Researcher: A tryptophan on one strand stands out in this site, on a rhodanese-like domain-containing protein from Marinicaulis. The binder is a nanobody, numbered sequentially rather than by an antibody scheme.

Target: MDIEIADQAKSRVIDLDPEKVSTLLTKNACLLIDVRETGEFEAERIPGAMLLPLSEFDPKSVPFEGRRRIISHCGTGKRSHNAASRSLSTANDDVSHLTGGLRAWKEAGLETISFDPETGKWRQAPYR

Starting design: QVQLQESGGGLVQAGGSLRLSCTVSGRTGGLYLDGWFRQAAGKGREFVAAMFPGSGRTYHTDSVKGRFTISKDSAKNTMYLQMNSLKPEDTAVYYCAHKVITGYTSPSADDRNWGQGTQVTVSS

Predicted starting complex, target first:
Amino acid sequence: MDIEIADQAKSRVIDLDPEKVSTLLTKNACLLIDVRETGEFEAERIPGAMLLPLSEFDPKSVPFEGRRRIISHCGTGKRSHNAASRSLSTANDDVSHLTGGLRAWKEAGLETISFDPETGKWRQAPYR
Amino acid sequence: QVQLQESGGGLVQAGGSLRLSCTVSGRTGGLYLDGWFRQAAGKGREFVAAMFPGSGRTYHTDSVKGRFTISKDSAKNTMYLQMNSLKPEDTAVYYCAHKVITGYTSPSADDRNWGQGTQVTVSS
């Protein structure tokens, strides 16, 4: 008879919405890791995000033991869920990601940094 | 310390062509944006073209689209601006520029590294 092991405390990927992530960033309480490709980050990004493309993503390079909560994000949430899932054993804890990625961030009216081809400068502005 | 050296400017008749070069030294790695700006006499510095060397994505201001092309030769650490169908209103000092990109990249253009400039004069 197989005995189902009663719900061991298992690390899991935690879904965070844009408003929660924005609050954590404002409090300097998270490290937001953008796992998109370099060209996507160059064109438009969340202020304060650090680029670590999924193709180069190694969980051992991520400071899970630090004081700030680690949150991955991407364009729509798929790549960042993958990065978070791959990190569960190394973190030995839950790993968070931004649900809906940059798309949901912008739909919530939160700021991005984007390149302005009219001026050759970046601008930081909310999408509403 | 990043240093930039422009060359290739000069006097040319309207309808002519020039190729500007910018040799970049002292890059420290990372993500960056390279570009060209120009400043006509009595005016502010205005954007001409930019390239993200890593992705290869380029941008050109509307007044030069179809006439100017930004490009690079990575082996020579050199960026180019090919300027065709030149007009008298293209007369300016042309500057190349370099900016490191981070998550907190400042919106201000004043934190770019600039070259010393090269004069382009287009006679009618």

Modeller: The structures and outcomes all come from prediction, with no binding measured. That tryptophan is the target's Trp122, and the site also includes a helix bearing Glu42 and nearby loops.

Researcher: The first trial puts alanine in place of the binder's Gly54, a CDR2 residue that grazes the target's Glu42. What is the consequence for binding?

Modeller: Enhanced binding is predicted, so this becomes the working design. Ala54 lightly touches the target's Thr38 as well as Glu42. Its methyl may fill a little space beside the helix or steady the loop.

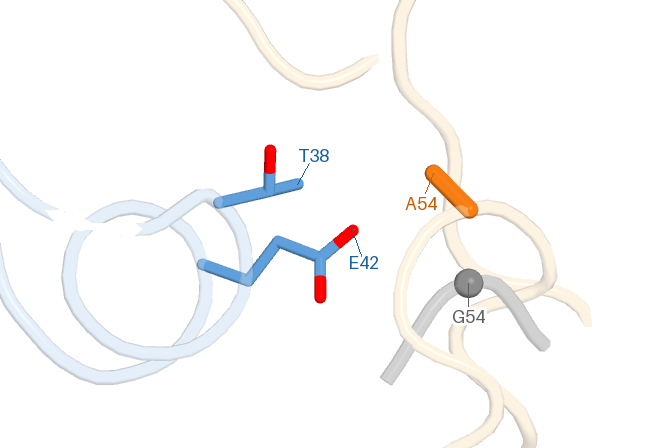
Alanine in place of Gly54 beside the target's Thr38 and Glu42, with the old side chain gray, the new orange and target residues blue. Dashes in these pictures mark polar contacts in a single prediction; only those that persist from model to model count as bonds in the text.

Researcher: Next come arginine in place of Phe52 and histidine in place of Ala54. In CDR2, Phe52 rests against the target's Glu42, Phe115 and Trp122, while Ala54 brushes the helix. Does the pair favour binding?

Modeller: It strongly disfavours predicted binding and is dropped. The nanobody docks differently, with Arg52 forming a salt bridge to the target's Asp93 and His54 lying against its Arg67 and Arg69. A charge probably suits the original aromatic patch poorly, but either edit could be responsible.

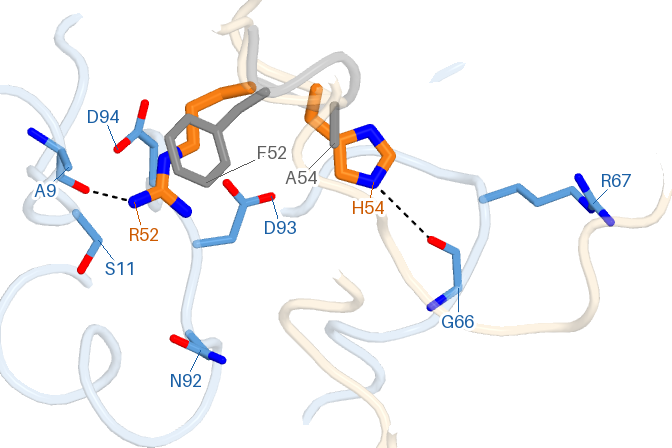
Arginine at 52 and histidine at 54, with the old binder overlaid on the new pose, near target residues including Ala9, Gly66, Arg67 and Asp93.

Researcher: Gly103 in CDR3 makes a backbone-to-backbone hydrogen bond with the target's Gly48. Does alanine in its place make the binder stick better?

Modeller: No, predicted binding stays roughly where it is, so we keep glycine. Ala103 retains the bond and packs against Gly48, and the binder's Tyr104 reaches the target's Pro47. The backbone seems to do the work here.

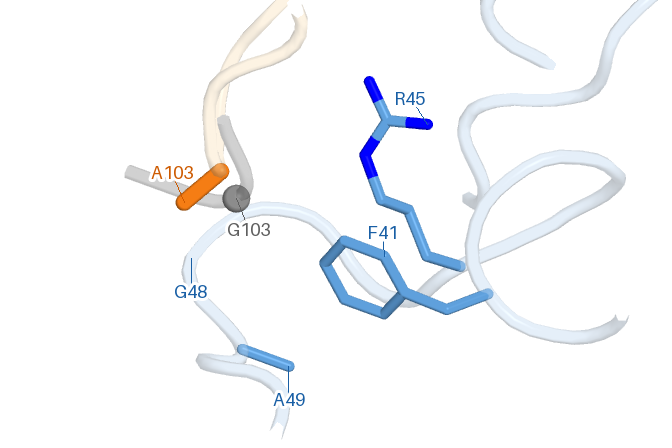
Alanine in place of Gly103, with the target's Phe41, Arg45, Gly48 and Ala49.

Researcher: Now take alanine in place of Leu31, with glycine in place of Ala54. Leu31, in CDR1, lies against the target's Thr38 and Phe41, and Ala54 skims Thr38 and Glu42. Is that bad news?

Modeller: Yes, modelled binding suffers badly, and neither edit stays. Ala31 touches only Phe41, while the backbone of Gly54 bonds to Glu42. Lost hydrophobic cover on the helix is a plausible cause, but this also undoes the earlier gain at 54, so the blame cannot be assigned.

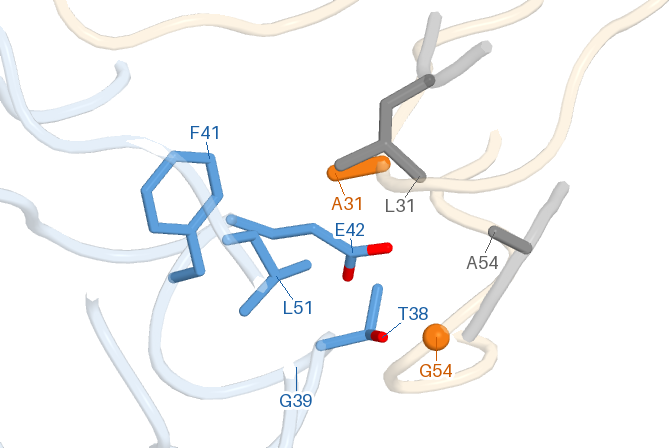
Alanine at 31 and glycine at 54, with the target's Thr38, Gly39, Phe41, Glu42 and Leu51.

Researcher: Val100 in CDR3 has no lasting contact with the target. Verdict on alanine in its place?

Modeller: Neutral in the prediction, so valine stays. Alanine makes no steady contact either, which suggests this side chain contributes little to the interface.

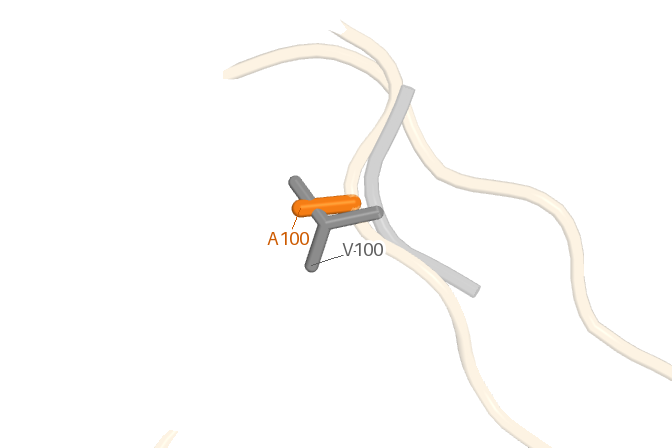
Alanine in place of Val100, with no target residue near enough to draw.

Researcher: Two CDR3 edits come together: arginine in place of Lys99, which by now only grazes the target's Trp122, and asparagine in place of Asp110, which has no steady contact. How does binding respond?

Modeller: Predicted binding is enhanced, and both enter the working design. Arg99 still only grazes Trp122, but Asn110 packs against the target's Lys121 and Trp122 and hydrogen-bonds to the Trp122 backbone. The binder's Phe37, Ala50 and Ile101 gain contacts with the target's Lys121, Phe115 and Arg45 respectively, while its Arg112 loses a bond to the target's Gly120. Unlike aspartate, a neutral amide can both donate and accept hydrogen bonds, which may suit an exposed strand. Neither edit is tested alone, though.

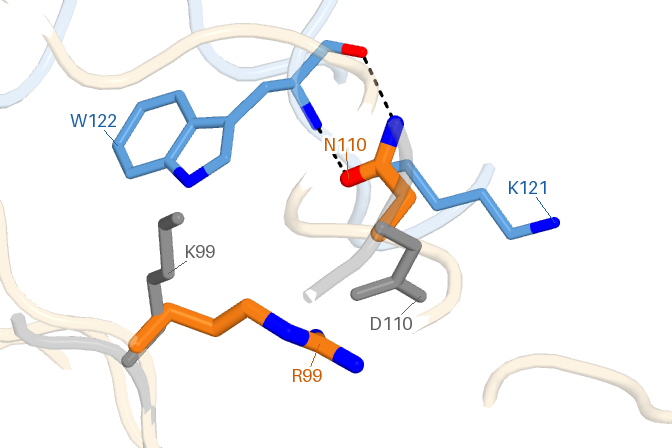
Asparagine at 110 and arginine at 99, with the target's Lys121 and Trp122.

Researcher: Consider tyrosine in place of Phe52, the binder's ring against the target's Glu42, Phe115 and Trp122. Favourable or unfavourable?

Modeller: It strongly disfavours computed binding, and phenylalanine stays. Tyr52 hydrogen-bonds to Trp122 and the Glu42 backbone but no longer packs on either aromatic residue. The hydroxyl probably displaces the ring from a snug nonpolar seat, and the new bonds do not make up for it.

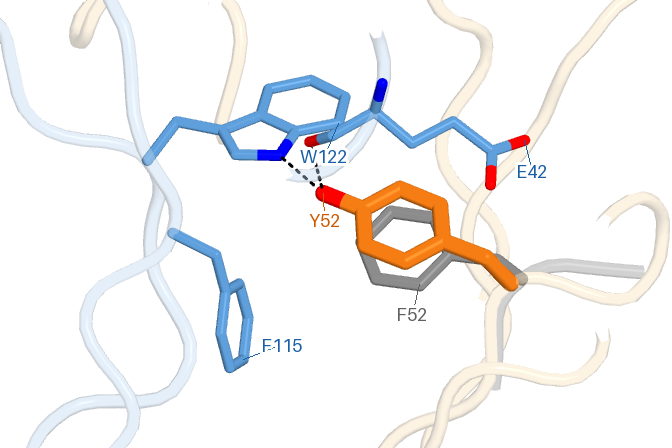
Tyrosine in place of Phe52, with the target's Glu42, Phe115 and Trp122.

Researcher: Ser55 in CDR2 hydrogen-bonds to the target's Glu42. Does threonine in its place improve the grip?

Modeller: No, it makes predicted binding worse, so serine stays. Thr55 keeps the bond, adds another through its backbone and touches the target's Gly39. However, the binder's Leu31 loses the target's Phe41, and its Ile101 loses Arg45. The extra methyl may shift how the binder sits on the helix.

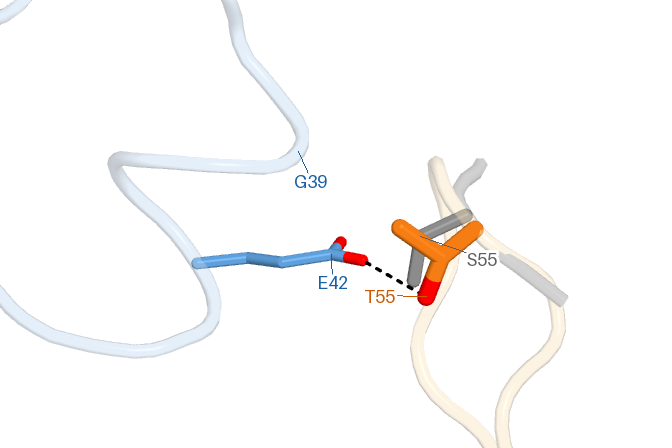
Threonine in place of Ser55 near the target's Gly39 and Glu42, with the old binder overlaid on the new pose.

Researcher: Is glycine in place of Ser55, that same partner of the target's Glu42, bad news?

Modeller: Yes, predicted binding suffers greatly, and the edit is discarded. The model cannot place the binder reliably, so there are no contacts to interpret. Losing the hydroxyl and loosening the loop could both contribute.

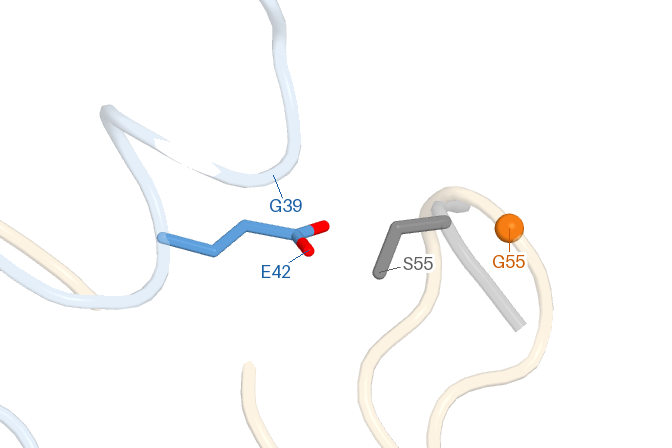
Glycine in place of Ser55, overlaid on the earlier pose beside the target's Gly39 and Glu42.

Researcher: Verdict on asparagine in place of Phe52, which bridges the target's Glu42, Phe115 and Trp122?

Modeller: Highly detrimental in the prediction, with no trustworthy docking, so it is set aside. A small polar amide presumably cannot fill the ring's space. With the tyrosine result, this suggests a need for both bulk and nonpolar character.

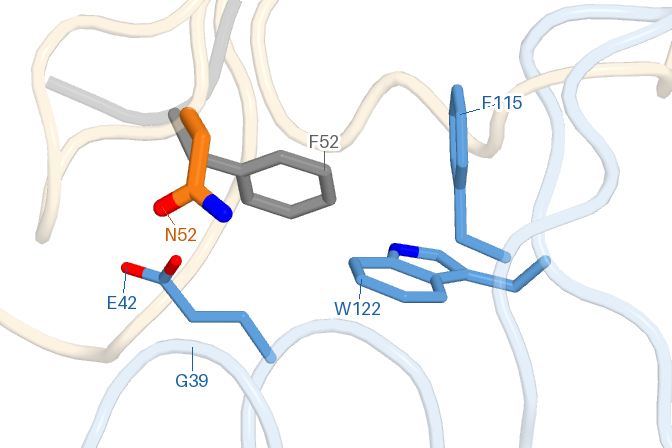
Asparagine in place of Phe52, overlaid on the earlier pose with the target's Gly39, Glu42, Phe115 and Trp122.

Researcher: Take glycine in place of both Pro53 and Asn110. The binder's Pro53 has no steady contact, while Asn110 holds the target's Lys121 and Trp122. What follows for binding?

Modeller: Reduced binding is predicted, and the working design stands. Neither glycine keeps a steady contact, and the binder's framework Phe37 comes away from the target's Gly120 and Lys121. That fits a useful role for Asn110, although removing proline may also slacken CDR2.

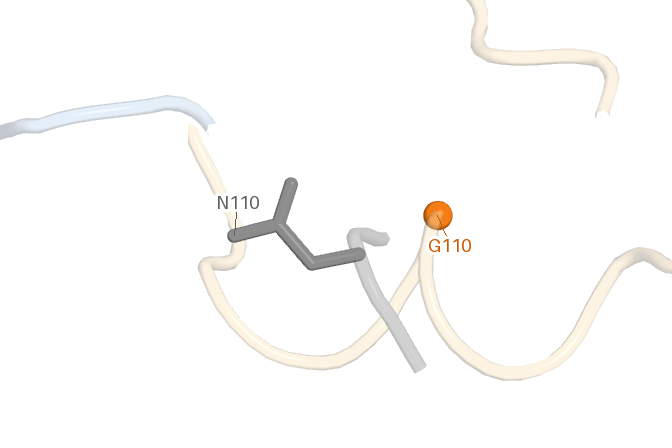
Glycine in place of Asn110, with the old binder overlaid on the new pose and no target residue near enough to draw.

Researcher: Does threonine in place of Leu31, the binder's contact with the target's Thr38 and Phe41, favour binding?

Modeller: It heavily disfavours modelled binding, so leucine stays. Thr31 touches Thr38 and Glu42 but misses Phe41. This edit stands alone, and suggests that the helix needs a longer hydrophobic side chain, consistent with the earlier trial involving alanine.

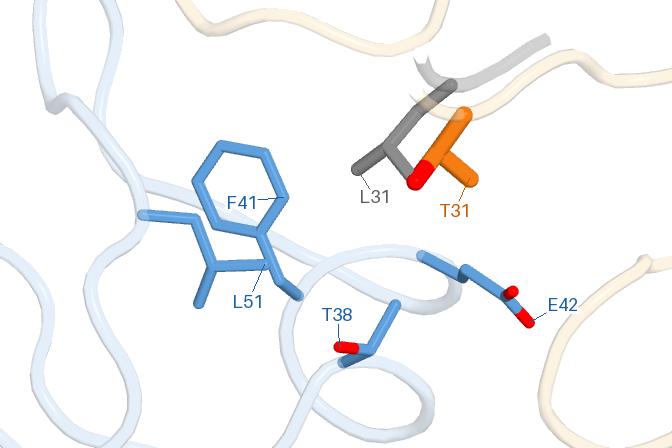
Threonine in place of Leu31, with the target's Thr38, Phe41, Glu42 and Leu51.

Researcher: Leu33 in CDR1 sits against the target's Phe115 and Trp122. Does the binder hold better with alanine in its place?

Modeller: No, predicted binding is about the same, and we keep leucine. Ala33 only brushes Trp122, and a few contacts elsewhere disappear. The contacts do not explain why this costs so little.

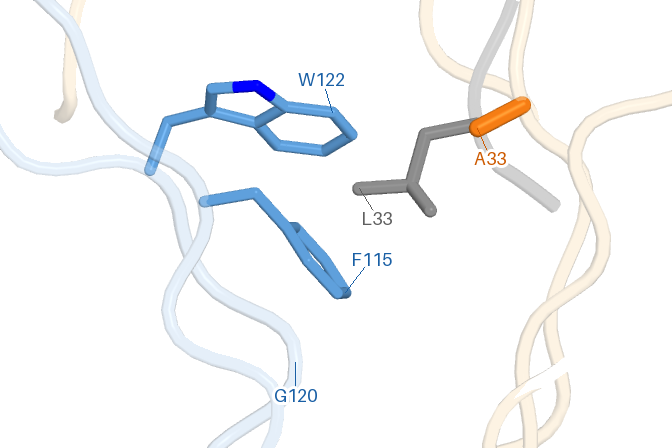
Alanine in place of Leu33, with the target's Phe115, Gly120 and Trp122.

Researcher: Tyr104 in CDR3 leans on the target's Gly48. Is arginine in its place bad news?

Modeller: No, the prediction is neutral, and tyrosine stays. Arg104 makes only glancing contact with Gly48, so the ring's packing there appears dispensable.

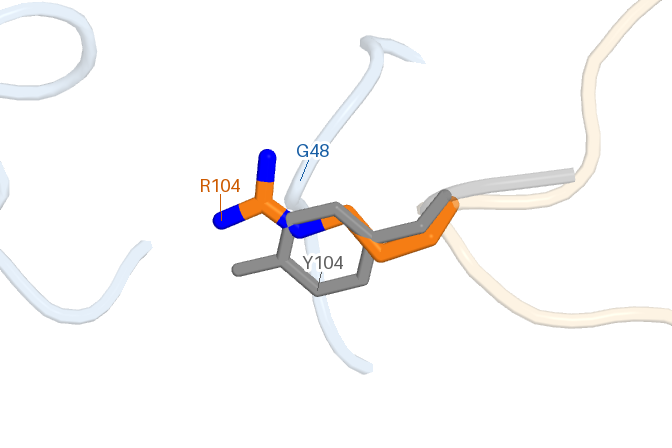
Arginine in place of Tyr104, beside the target's Gly48.

Researcher: Verdict on lysine in place of Ser55, whose hydroxyl bonds to the target's Glu42?

Modeller: Very detrimental to computed binding, so it is not kept. Despite the opposite charges, Lys55 forms no salt bridge or other steady contact, and the binder's Leu31 loses the target's Phe41. Lysine is probably too long to meet a glutamate this close.

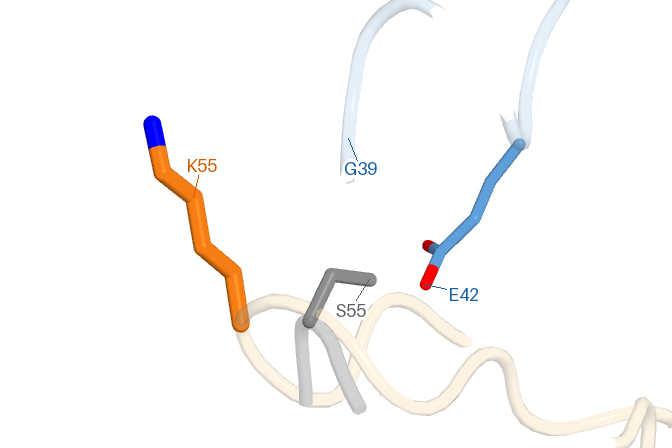
Lysine in place of Ser55, with the target's Gly39 and Glu42.

Researcher: Tyr59 in CDR2 covers the target's Phe115 and Pro117. What is the effect of phenylalanine in its place?

Modeller: Predicted binding is essentially unaltered, and tyrosine remains. Phe59 keeps both contacts, so the hydroxyl seems unnecessary.

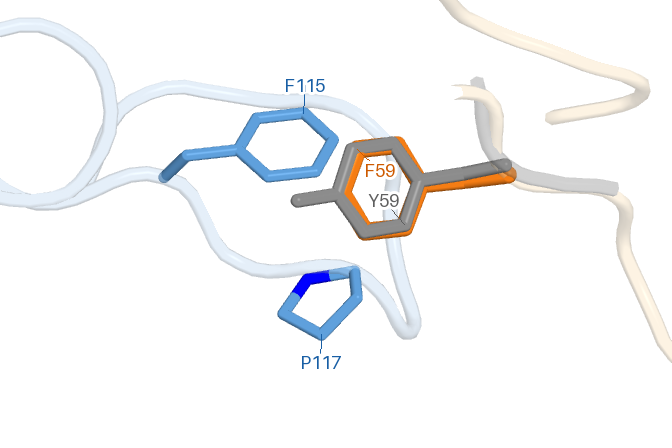
Phenylalanine in place of Tyr59, with the target's Phe115 and Pro117.

Researcher: Which design comes out best overall?

Modeller: The one carrying Ala54, Arg99 and Asn110. It is predicted to bind far better than the start, with a confidently modelled interface.

Final design: QVQLQESGGGLVQAGGSLRLSCTVSGRTGGLYLDGWFRQAAGKGREFVAAMFPASGRTYHTDSVKGRFTISKDSAKNTMYLQMNSLKPEDTAVYYCAHRVITGYTSPSANDRNWGQGTQVTVSS

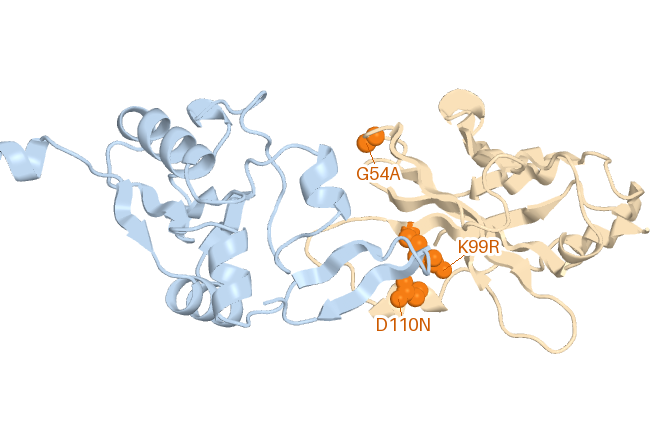
The whole final complex, with the target pale blue, the binder pale orange and side chains that differ from the start as orange spheres.

Researcher: What does this target want from a binder?

Modeller: The predictions favour a close fit across its helix and aromatic patch. On the binder, that means phenylalanine at 52 against the target's Glu42, Phe115 and Trp122, leucine at 31 over Thr38 and Phe41, and serine's small hydroxyl at 55 for Glu42. They also favour alanine at 54, and asparagine at 110 along the target's Trp122 strand, taken together with arginine at 99.

The binder's Ile101, its backbone bonds from 102 and 103, and its framework Phe37 and Phe47 complete much of the modelled interface, though their importance is untested. Positions 33, 59, 100, 103 and 104 tolerate the substitutions tried. The predictions argue against polar groups at 52, shorter side chains at 31, and either enlarging or removing the side chain at 55, even when an edit adds hydrogen bonds.